# Side-chain replacements in a minibinder against NADH pyrophosphatase

The starting design was a helical minibinder of 92 residues, set against NADH pyrophosphatase.

Target sequence: MPIPEFIVELREKIGHAPLWLSGVSVVIRDDEGRVLLTRRADNGLWAVVSGVLEPGEEPASAAVREAKEETGVDAELIRITSVDVTEPITYPNGDITQYLDVCFLARWTGGDAHVADDENLEVAWFAPDNLPSDLTDTSRLRLEKALQDKAEAWFSAS

Starting binder sequence: HPPTLEEKLEEALRIYEILKKIGEKYRDQLKNFDFFANAFAKKAAKIKLTPKAVRVLFQIAYQMIVQLKKIPLSEEDLKEVERVEEIVIKNL

Computed backbone of the complex, before any changes:
Amino acid sequence: MPIPEFIVELREKIGHAPLWLSGVSVVIRDDEGRVLLTRRADNGLWAVVSGVLEPGEEPASAAVREAKEETGVDAELIRITSVDVTEPITYPNGDITQYLDVCFLARWTGGDAHVADDENLEVAWFAPDNLPSDLTDTSRLRLEKALQDKAEAWFSAS
Amino acid sequence: HPPTLEEKLEEALRIYEILKKIGEKYRDQLKNFDFFANAFAKKAAKIKLTPKAVRVLFQIAYQMIVQLKKIPLSEEDLKEVERVEEIVIKNL
């Protein structure tokens, strides 16, 4: 997803200092059980659909919005699959960001998956047993937790 | 004074050409380099000139640099890659 304007404005004021943000991730499944991944321009790796909550936005609304904005896909949310805090991410320009992440499992309900924003290079469906090797570690974990046959969202006890 | 968006785009295109030329010397050792080079060209050809779109071009150029730095380059080529990397990072 494009960097939201409020983050650009914050970076102008705080420089590269660590910034803590709220994010969502979405594991979207089609009728064949494949998962939707995007290949990000900023690191060249495959990842699940993800993005930053805008001020005032609910996580569920952000998840649906990010799916549509990044891939053109309409998604129906099924459940929250994990809540955690990411490791700090240091971008090549020196920006440091850390996210509270809420991950959802969702069902594809329409739209043809494609690159729908500037920040992704590819969008594609993958079978869960044939994931790309250049998948982010974070997305690998999100997929593992979302694809378990469990109703409870995962969280770290410690 | 700060560069305009047009000047930044021209810089990204110059960097792309430099990186592509270096990459051709090492084709047999590179895996994903051509993918990122083609992605750059595709985005550049369809560009609507905004700060975000130019930043994406620099992000792709950075990935071309990452691919080159995975292999043993000559001292001369590594020096040139490191020179353009410094410029790219300033534009991310």

The binder sat on the target mainly through its second and third helices. From helix 2, Phe35 lay against the target's Arg39, Leu121 and Glu122, Phe36 against Gly44 and Leu121, and Ala39 against Leu121, all of them strand residues. The binder's Lys43 hydrogen-bonded to the backbone of target loop residues Asp118 and Asn120.

Along helix 3, Lys52 touched the target's Pro2, Val56 rested on Asp118 and Glu119, Gln59 on Asp42, and Ile60 on Leu121. The binder's Gln63 hydrogen-bonded to the backbone of target Asp42 and leaned on Asn43 and Gly44. Tyr62 and the binder's terminal Leu92 met the target's Pro92.

All structures and binding effects described here were model predictions, and experiments might show something different.

## Lys52Asn

Replacing Lys52 in binder helix 3 with asparagine was predicted to improve binding. The lysine had only rested against the target's Pro2. Asparagine kept that contact and added a hydrogen bond to target Glu119, while the binder's Arg55 settled against target Ile3 and formed a salt bridge with Glu119.

A lysine might seem the natural partner for an acidic loop, but the shorter, neutral amide probably offered a better-placed hydrogen bond and left room for Arg55 to supply the charge. This variant became the current lead.

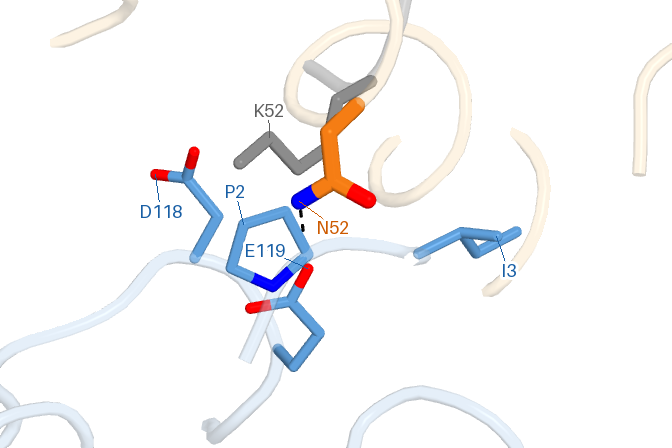
Lys52Asn beside target Pro2, Ile3, Asp118 and Glu119, with the old side chain in gray, the new one in orange and target residues in blue. Throughout, dashed lines are the polar contacts of just the one model drawn; the text follows the consensus of the predictions, so the two can differ.

## Phe35Arg

With Phe35Arg in helix 2, predicted affinity decreased sharply. The phenylalanine ring had covered the target's Arg39, Leu121 and Glu122, and the arginine variant had no reliable bound pose from which to read new contacts. Plausibly, it gave up nonpolar packing while bringing an uncompensated positive charge close to target Arg39. The current lead kept Phe35.

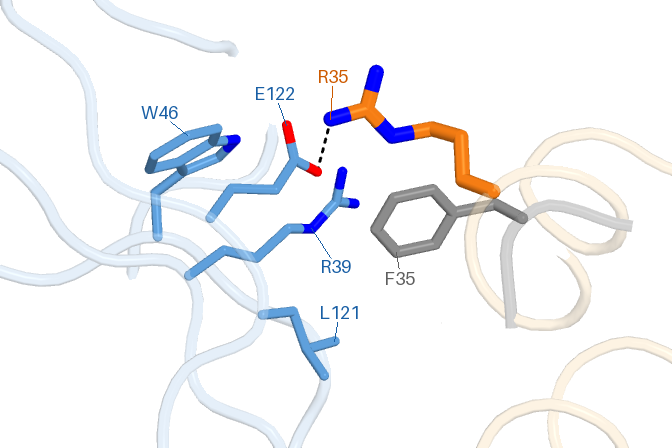
Phe35Arg with target Arg39, Trp46, Leu121 and Glu122.

## Gln59Lys

The Gln59Lys variant, altered in helix 3, was expected to be a weaker binder. Like the glutamine, the lysine lay against target Asp42, and it also formed a salt bridge with target Glu119. However, the binder's Arg55 lost its own bridge to that glutamate. The new charge therefore seemed to compete for a partner that was already engaged, and Gln59 stayed.

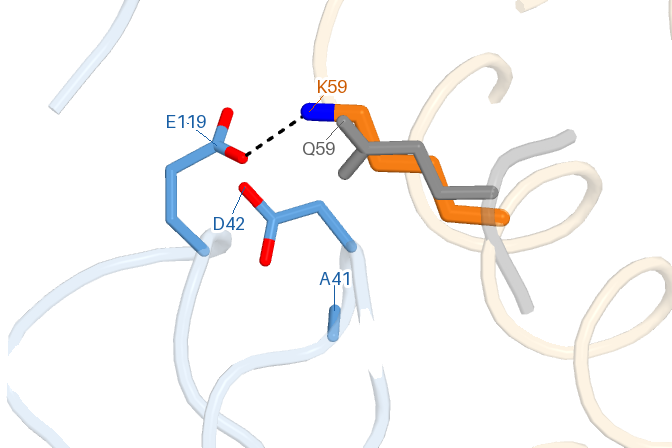
Gln59Lys with target Ala41, Asp42 and Glu119.

## Phe35Arg and Ala39Asp

Made together in helix 2, Phe35Arg and Ala39Asp were predicted to improve binding. Arg35 gave up the phenylalanine's contact with target Leu121 but formed salt bridges with Glu122 and Asp134, while still lying against the like-charged target Arg39. The binder's Asp39 kept the alanine's contact with Leu121 and formed a salt bridge with target Arg39, although it also came near the negative Glu122. The binder's Lys43 now touched Leu121, and Phe36 no longer did.

Since Phe35Arg alone had fared badly on the same background, adding Asp39 made the difference between the two variants. The aspartate probably offset the repulsion between the arginines, completing a network of alternating charges. Ala39Asp was not tried alone, so its value without Arg35 remained unknown. Both replacements entered the current lead.

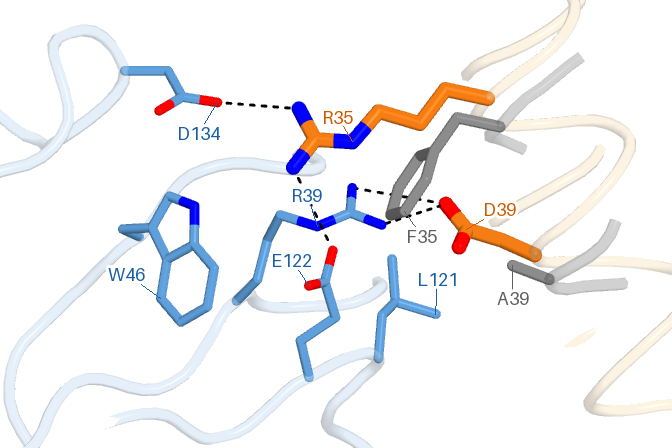
Phe35Arg and Ala39Asp with target Arg39, Trp46, Leu121, Glu122 and Asp134.

## Arg83Lys

Arg83Lys, in binder helix 4, was predicted to impair binding severely. Neither the arginine nor the lysine made a persistent contact with the target, and the positive charge was conserved, so the interface contacts did not explain this result. Arg83 was retained.

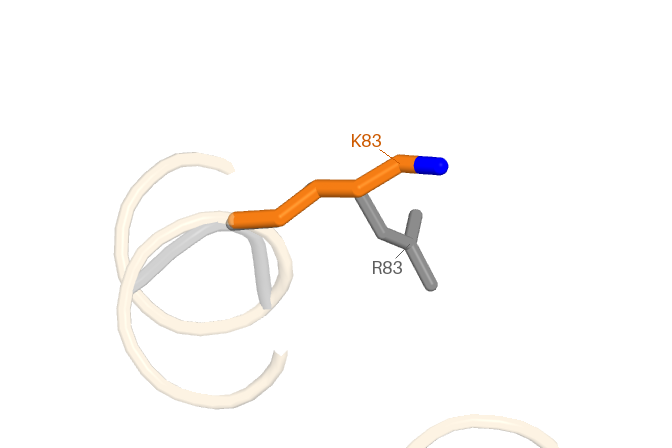
Arg83Lys, with the old binder laid onto the new pose and no target residue close enough to be drawn.

## Arg35Gln

Predicted affinity fell steeply when the binder's Arg35 became glutamine. The arginine had bridged to target Glu122 and Asp134, whereas the variant could not be placed on the target with confidence. A neutral amide can donate hydrogen bonds but cannot form salt bridges, which suggested that positive charge mattered here once Asp39 was present. The replacement was dropped.

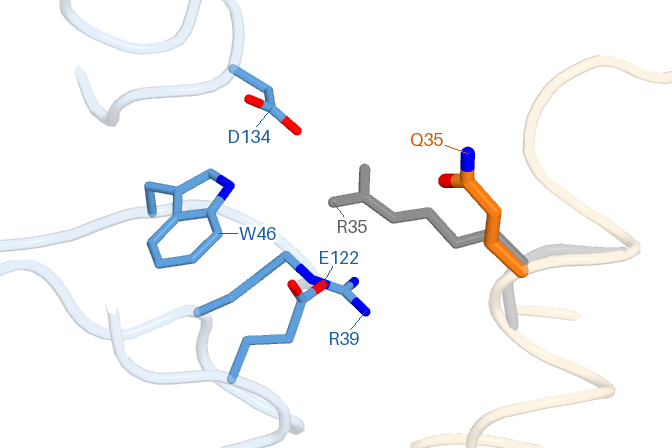
Arg35Gln, with the variant laid onto the earlier design's pose beside target Arg39, Trp46, Glu122 and Asp134.

## Gln59Asn

Shortening the binder's Gln59 to asparagine gave what was expected to be a much weaker binder. Glutamine had rested on target Asp42, and no dependable pose emerged with asparagine. The amide group was unchanged, so the loss of one methylene of reach may have mattered, though that modest contact hardly accounted for so large an effect. The current lead was unchanged.

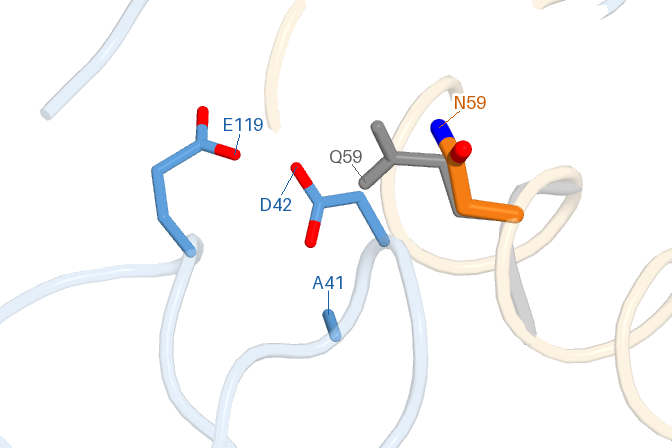
Gln59Asn, with the variant laid onto the earlier design's pose beside target Ala41, Asp42 and Glu119.

## Arg35Glu

Reversing the charge at binder position 35 with Arg35Glu was predicted to impair binding greatly. The variant's placement was too uncertain to assign contacts. A glutamate might have paired with target Arg39, but in the existing pose it would also have faced target Glu122 and Asp134, the arginine's former partners, with the binder's own Asp39 nearby. Repulsion among these acids was a likely cause, and Arg35 remained.

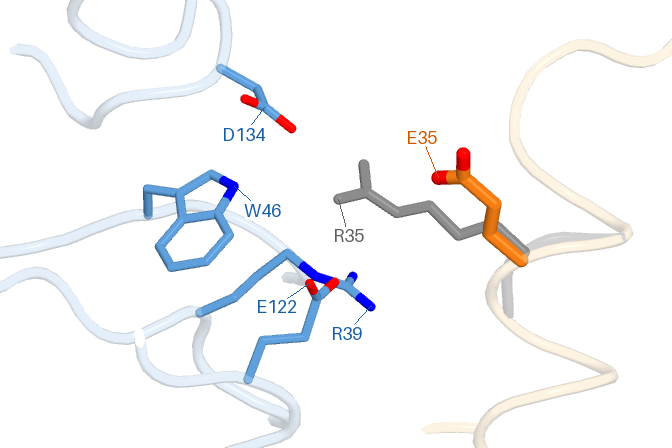
Arg35Glu, with the variant laid onto the earlier design's pose beside target Arg39, Trp46, Glu122 and Asp134.

## Gln59Glu

For Gln59Glu, the decrease in predicted affinity was large. Glutamate is nearly the same shape as glutamine, yet the variant yielded no trustworthy bound arrangement. It would have put a negative charge against target Asp42 and near Glu119, where repulsion was plausible. Taken with the lysine and asparagine results, this suggested that the position needed both neutrality and sufficient length. Gln59 was kept.

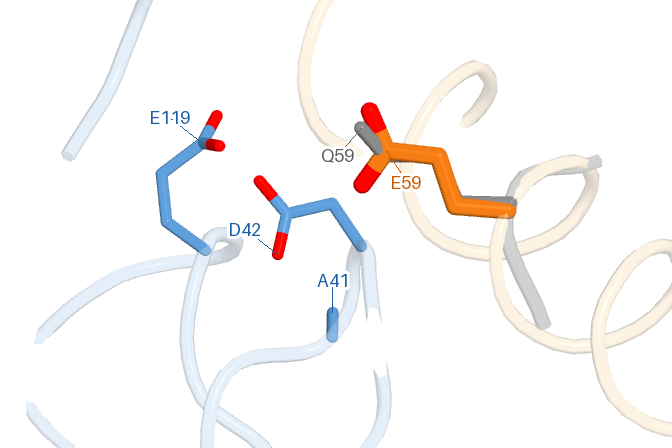
Gln59Glu with target Ala41, Asp42 and Glu119.

## Ala53Val

Ala53Val, in helix 3, was expected to make the design a weaker binder. Alanine had only grazed target Asp118, while valine pressed against it. The binder's Lys46 gained a salt bridge with Asp118 and its Asp39 moved clear of target Glu122, but Lys43 lost contact with target Leu121.

The apparent gains did not translate into a better prediction. Valine may have crowded a carboxylate with nonpolar bulk, and its branched side chain also suits a helix less well than alanine does. The current lead kept Ala53.

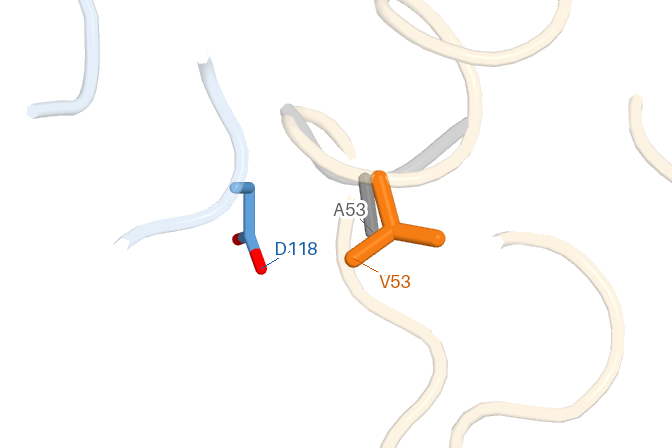
Ala53Val with target Asp118.

## Gln63Leu

Predicted affinity increased with Gln63Leu in helix 3. Glutamine had hydrogen-bonded to the backbone of target Asp42 and rested on Asn43. Leucine kept only the Asn43 contact, and elsewhere the binder's Asp39 no longer sat close to the like-charged target Glu122.

The hydrogen bond was evidently dispensable in the model. Leucine favors helices and costs less to remove from water than an amide, so it may have fitted this loop more economically, with the eased repulsion perhaps helping. Leu63 was carried forward into the current lead.

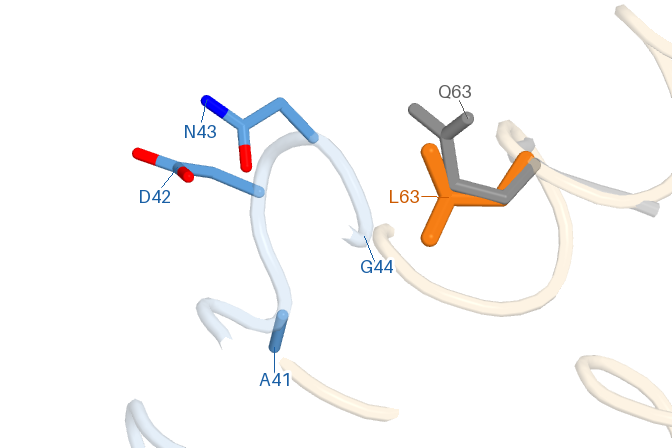
Gln63Leu with target Ala41, Asp42, Asn43 and Gly44.

## Asp39Leu

The Asp39Leu variant was expected to be a far weaker binder. The binder's aspartate had paired with target Arg39 and touched Leu121, and with leucine there was no convincing pose. Although leucine might have suited target Leu121, it left the binder's Arg35 facing target Arg39 with no compensating acid, much as Phe35Arg alone had done. Asp39 stayed.

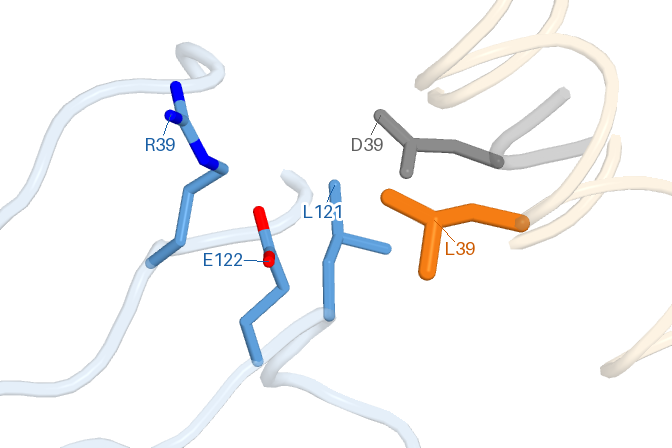
Asp39Leu with target Arg39, Leu121 and Glu122.

## Asn52Lys and Leu63Gln

Restoring two starting residues in helix 3, through Asn52Lys and Leu63Gln, was predicted to impair binding substantially. In the current lead, Asn52 touched target Pro2 and hydrogen-bonded to Asp118 and Glu119. Lysine instead lay along those acidic residues and formed a salt bridge with Glu119. Gln63 regained its hydrogen bond to the backbone of target Asp42 and still touched Asn43, while the binder's Asp39 again approached target Glu122.

The loss could not be assigned to either replacement alone, but it agreed with the earlier separate results favoring Asn52 and Leu63. Neither reversal was adopted.

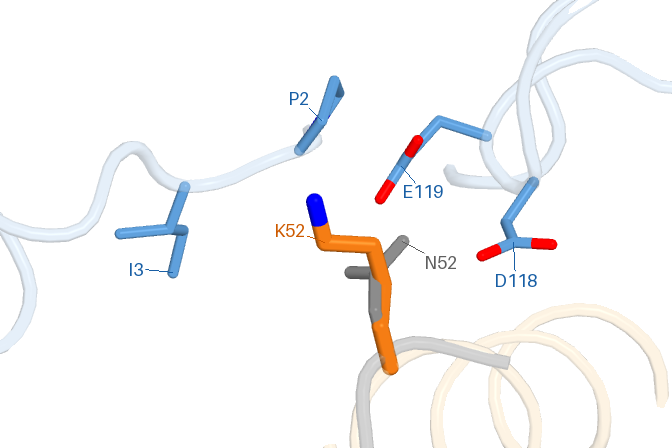
Asn52Lys with target Pro2, Ile3, Asp118 and Glu119.

## Leu63Phe

Enlarging the binder's Leu63 to phenylalanine caused a large decrease in predicted affinity. Where leucine had touched only target Asn43, the ring spread across Ala41, Asp42, Asn43 and Gly44, and the binder's Val56 reached target Ala41.

Other parts of the interface suffered. Phe36 left target Gly44, Asn52 lost its hydrogen bond to target Asp118, Arg55 left target Ile3, and the binder's Asp39 drew near target Glu122 again. The bulky ring probably shifted the binder, gaining local contact at the expense of the overall fit. Leu63 was retained.

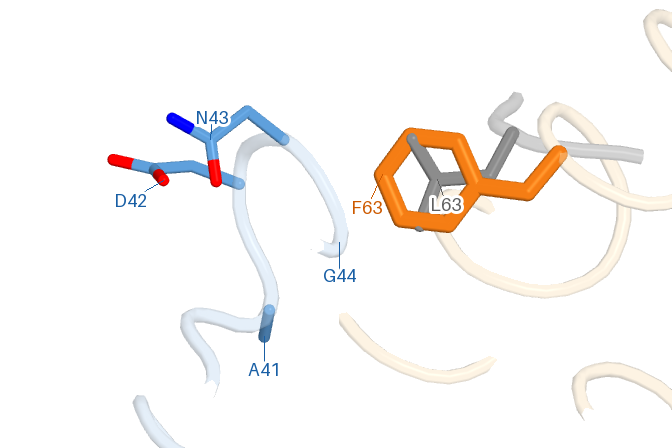
Leu63Phe with target Ala41, Asp42, Asn43 and Gly44.

## Asp39Val

Asp39Val in helix 2 was predicted to impair binding heavily. Valine still touched target Leu121 but could not form the salt bridge with target Arg39. The binder's Arg35 also lost its contact with that arginine and its bridge to target Asp134.

New contacts from the binder's Phe36, Gln59 and Leu63 to target Leu121, Ala41 and Gly44, respectively, did not compensate. This supported the inference that Asp39 helped hold Arg35 in position, and the aspartate was kept.

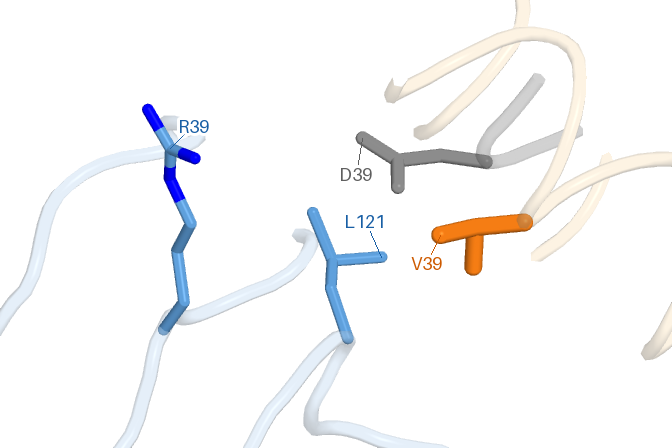
Asp39Val with target Arg39 and Leu121.

## Arg35Lys

Predicted affinity was essentially unchanged by Arg35Lys. Like the arginine, the binder's lysine lay against the like-charged target Arg39 and formed a salt bridge with Asp134, but it lacked the bridge to Glu122. Beside the glutamine and glutamate results, this suggested that a long, positive side chain reaching Asp134 mattered more than arginine's particular head group. With no clear gain, the current lead kept Arg35.

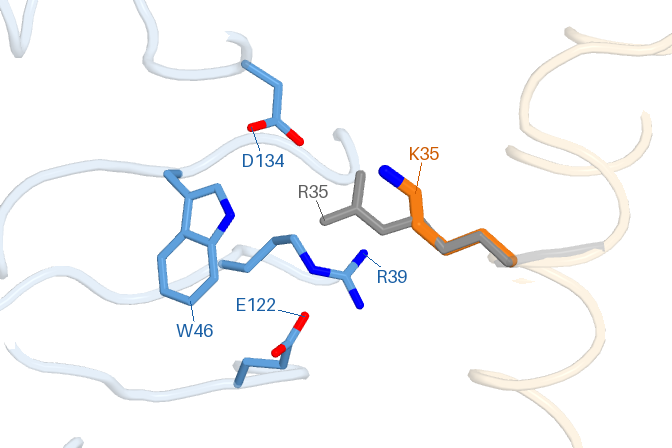
Arg35Lys with target Arg39, Trp46, Glu122 and Asp134.

## The design with Phe35Arg, Ala39Asp, Lys52Asn and Gln63Leu

The best design overall carried these four replacements. It was expected to be a much stronger binder than the starting design, and its interface was modelled with confidence.

Final binder sequence: HPPTLEEKLEEALRIYEILKKIGEKYRDQLKNFDRFANDFAKKAAKIKLTPNAVRVLFQIAYLMIVQLKKIPLSEEDLKEVERVEEIVIKNL

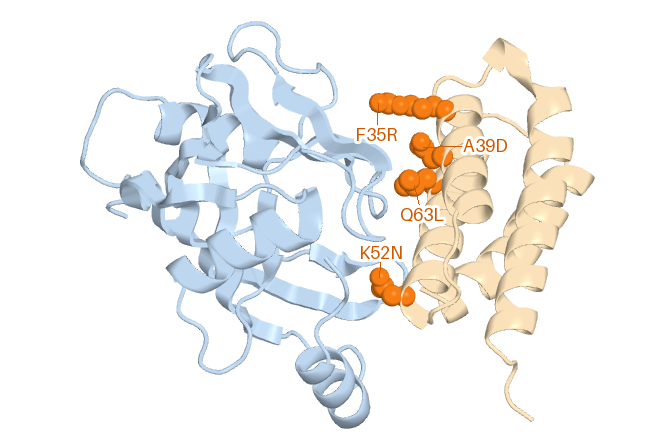
The whole final complex, with the target in pale blue, the binder in pale orange and the side chains that differ from the start as orange spheres.

## What the predictions favored for this target

On helix 2, the predictions favored a pair of opposite charges: arginine or lysine at binder position 35 reaching target Asp134, and aspartate at position 39 pairing with target Arg39. They disfavored Arg35 without that acid and, with the acid present, glutamine or glutamate at position 35.

On helix 3, they favored asparagine at position 52, hydrogen-bonding to target Asp118 and Glu119, with Arg55 supplying the salt bridge. Position 53 did better with alanine than valine, and position 59 with glutamine than a shorter or charged residue. Position 63 preferred leucine against target Asn43 to either glutamine or an aromatic ring. Arg83 was also favored over lysine, for reasons the contacts left open.

The remaining interface positions were never varied. In the final model, the binder's Lys43 bonded to the backbone of target Asp117, Asp118 and Asn120, Phe36 covered Gly44, Val56 lay on Asp118 and Glu119, and Ile60 on Leu121. Its Tyr62 and Leu92 met target Pro92, and Ile89 met Asn93. Around this framework, the predictions favored matched charges and modest side chains, and disfavored extra bulk or salt bridges that displaced existing contacts.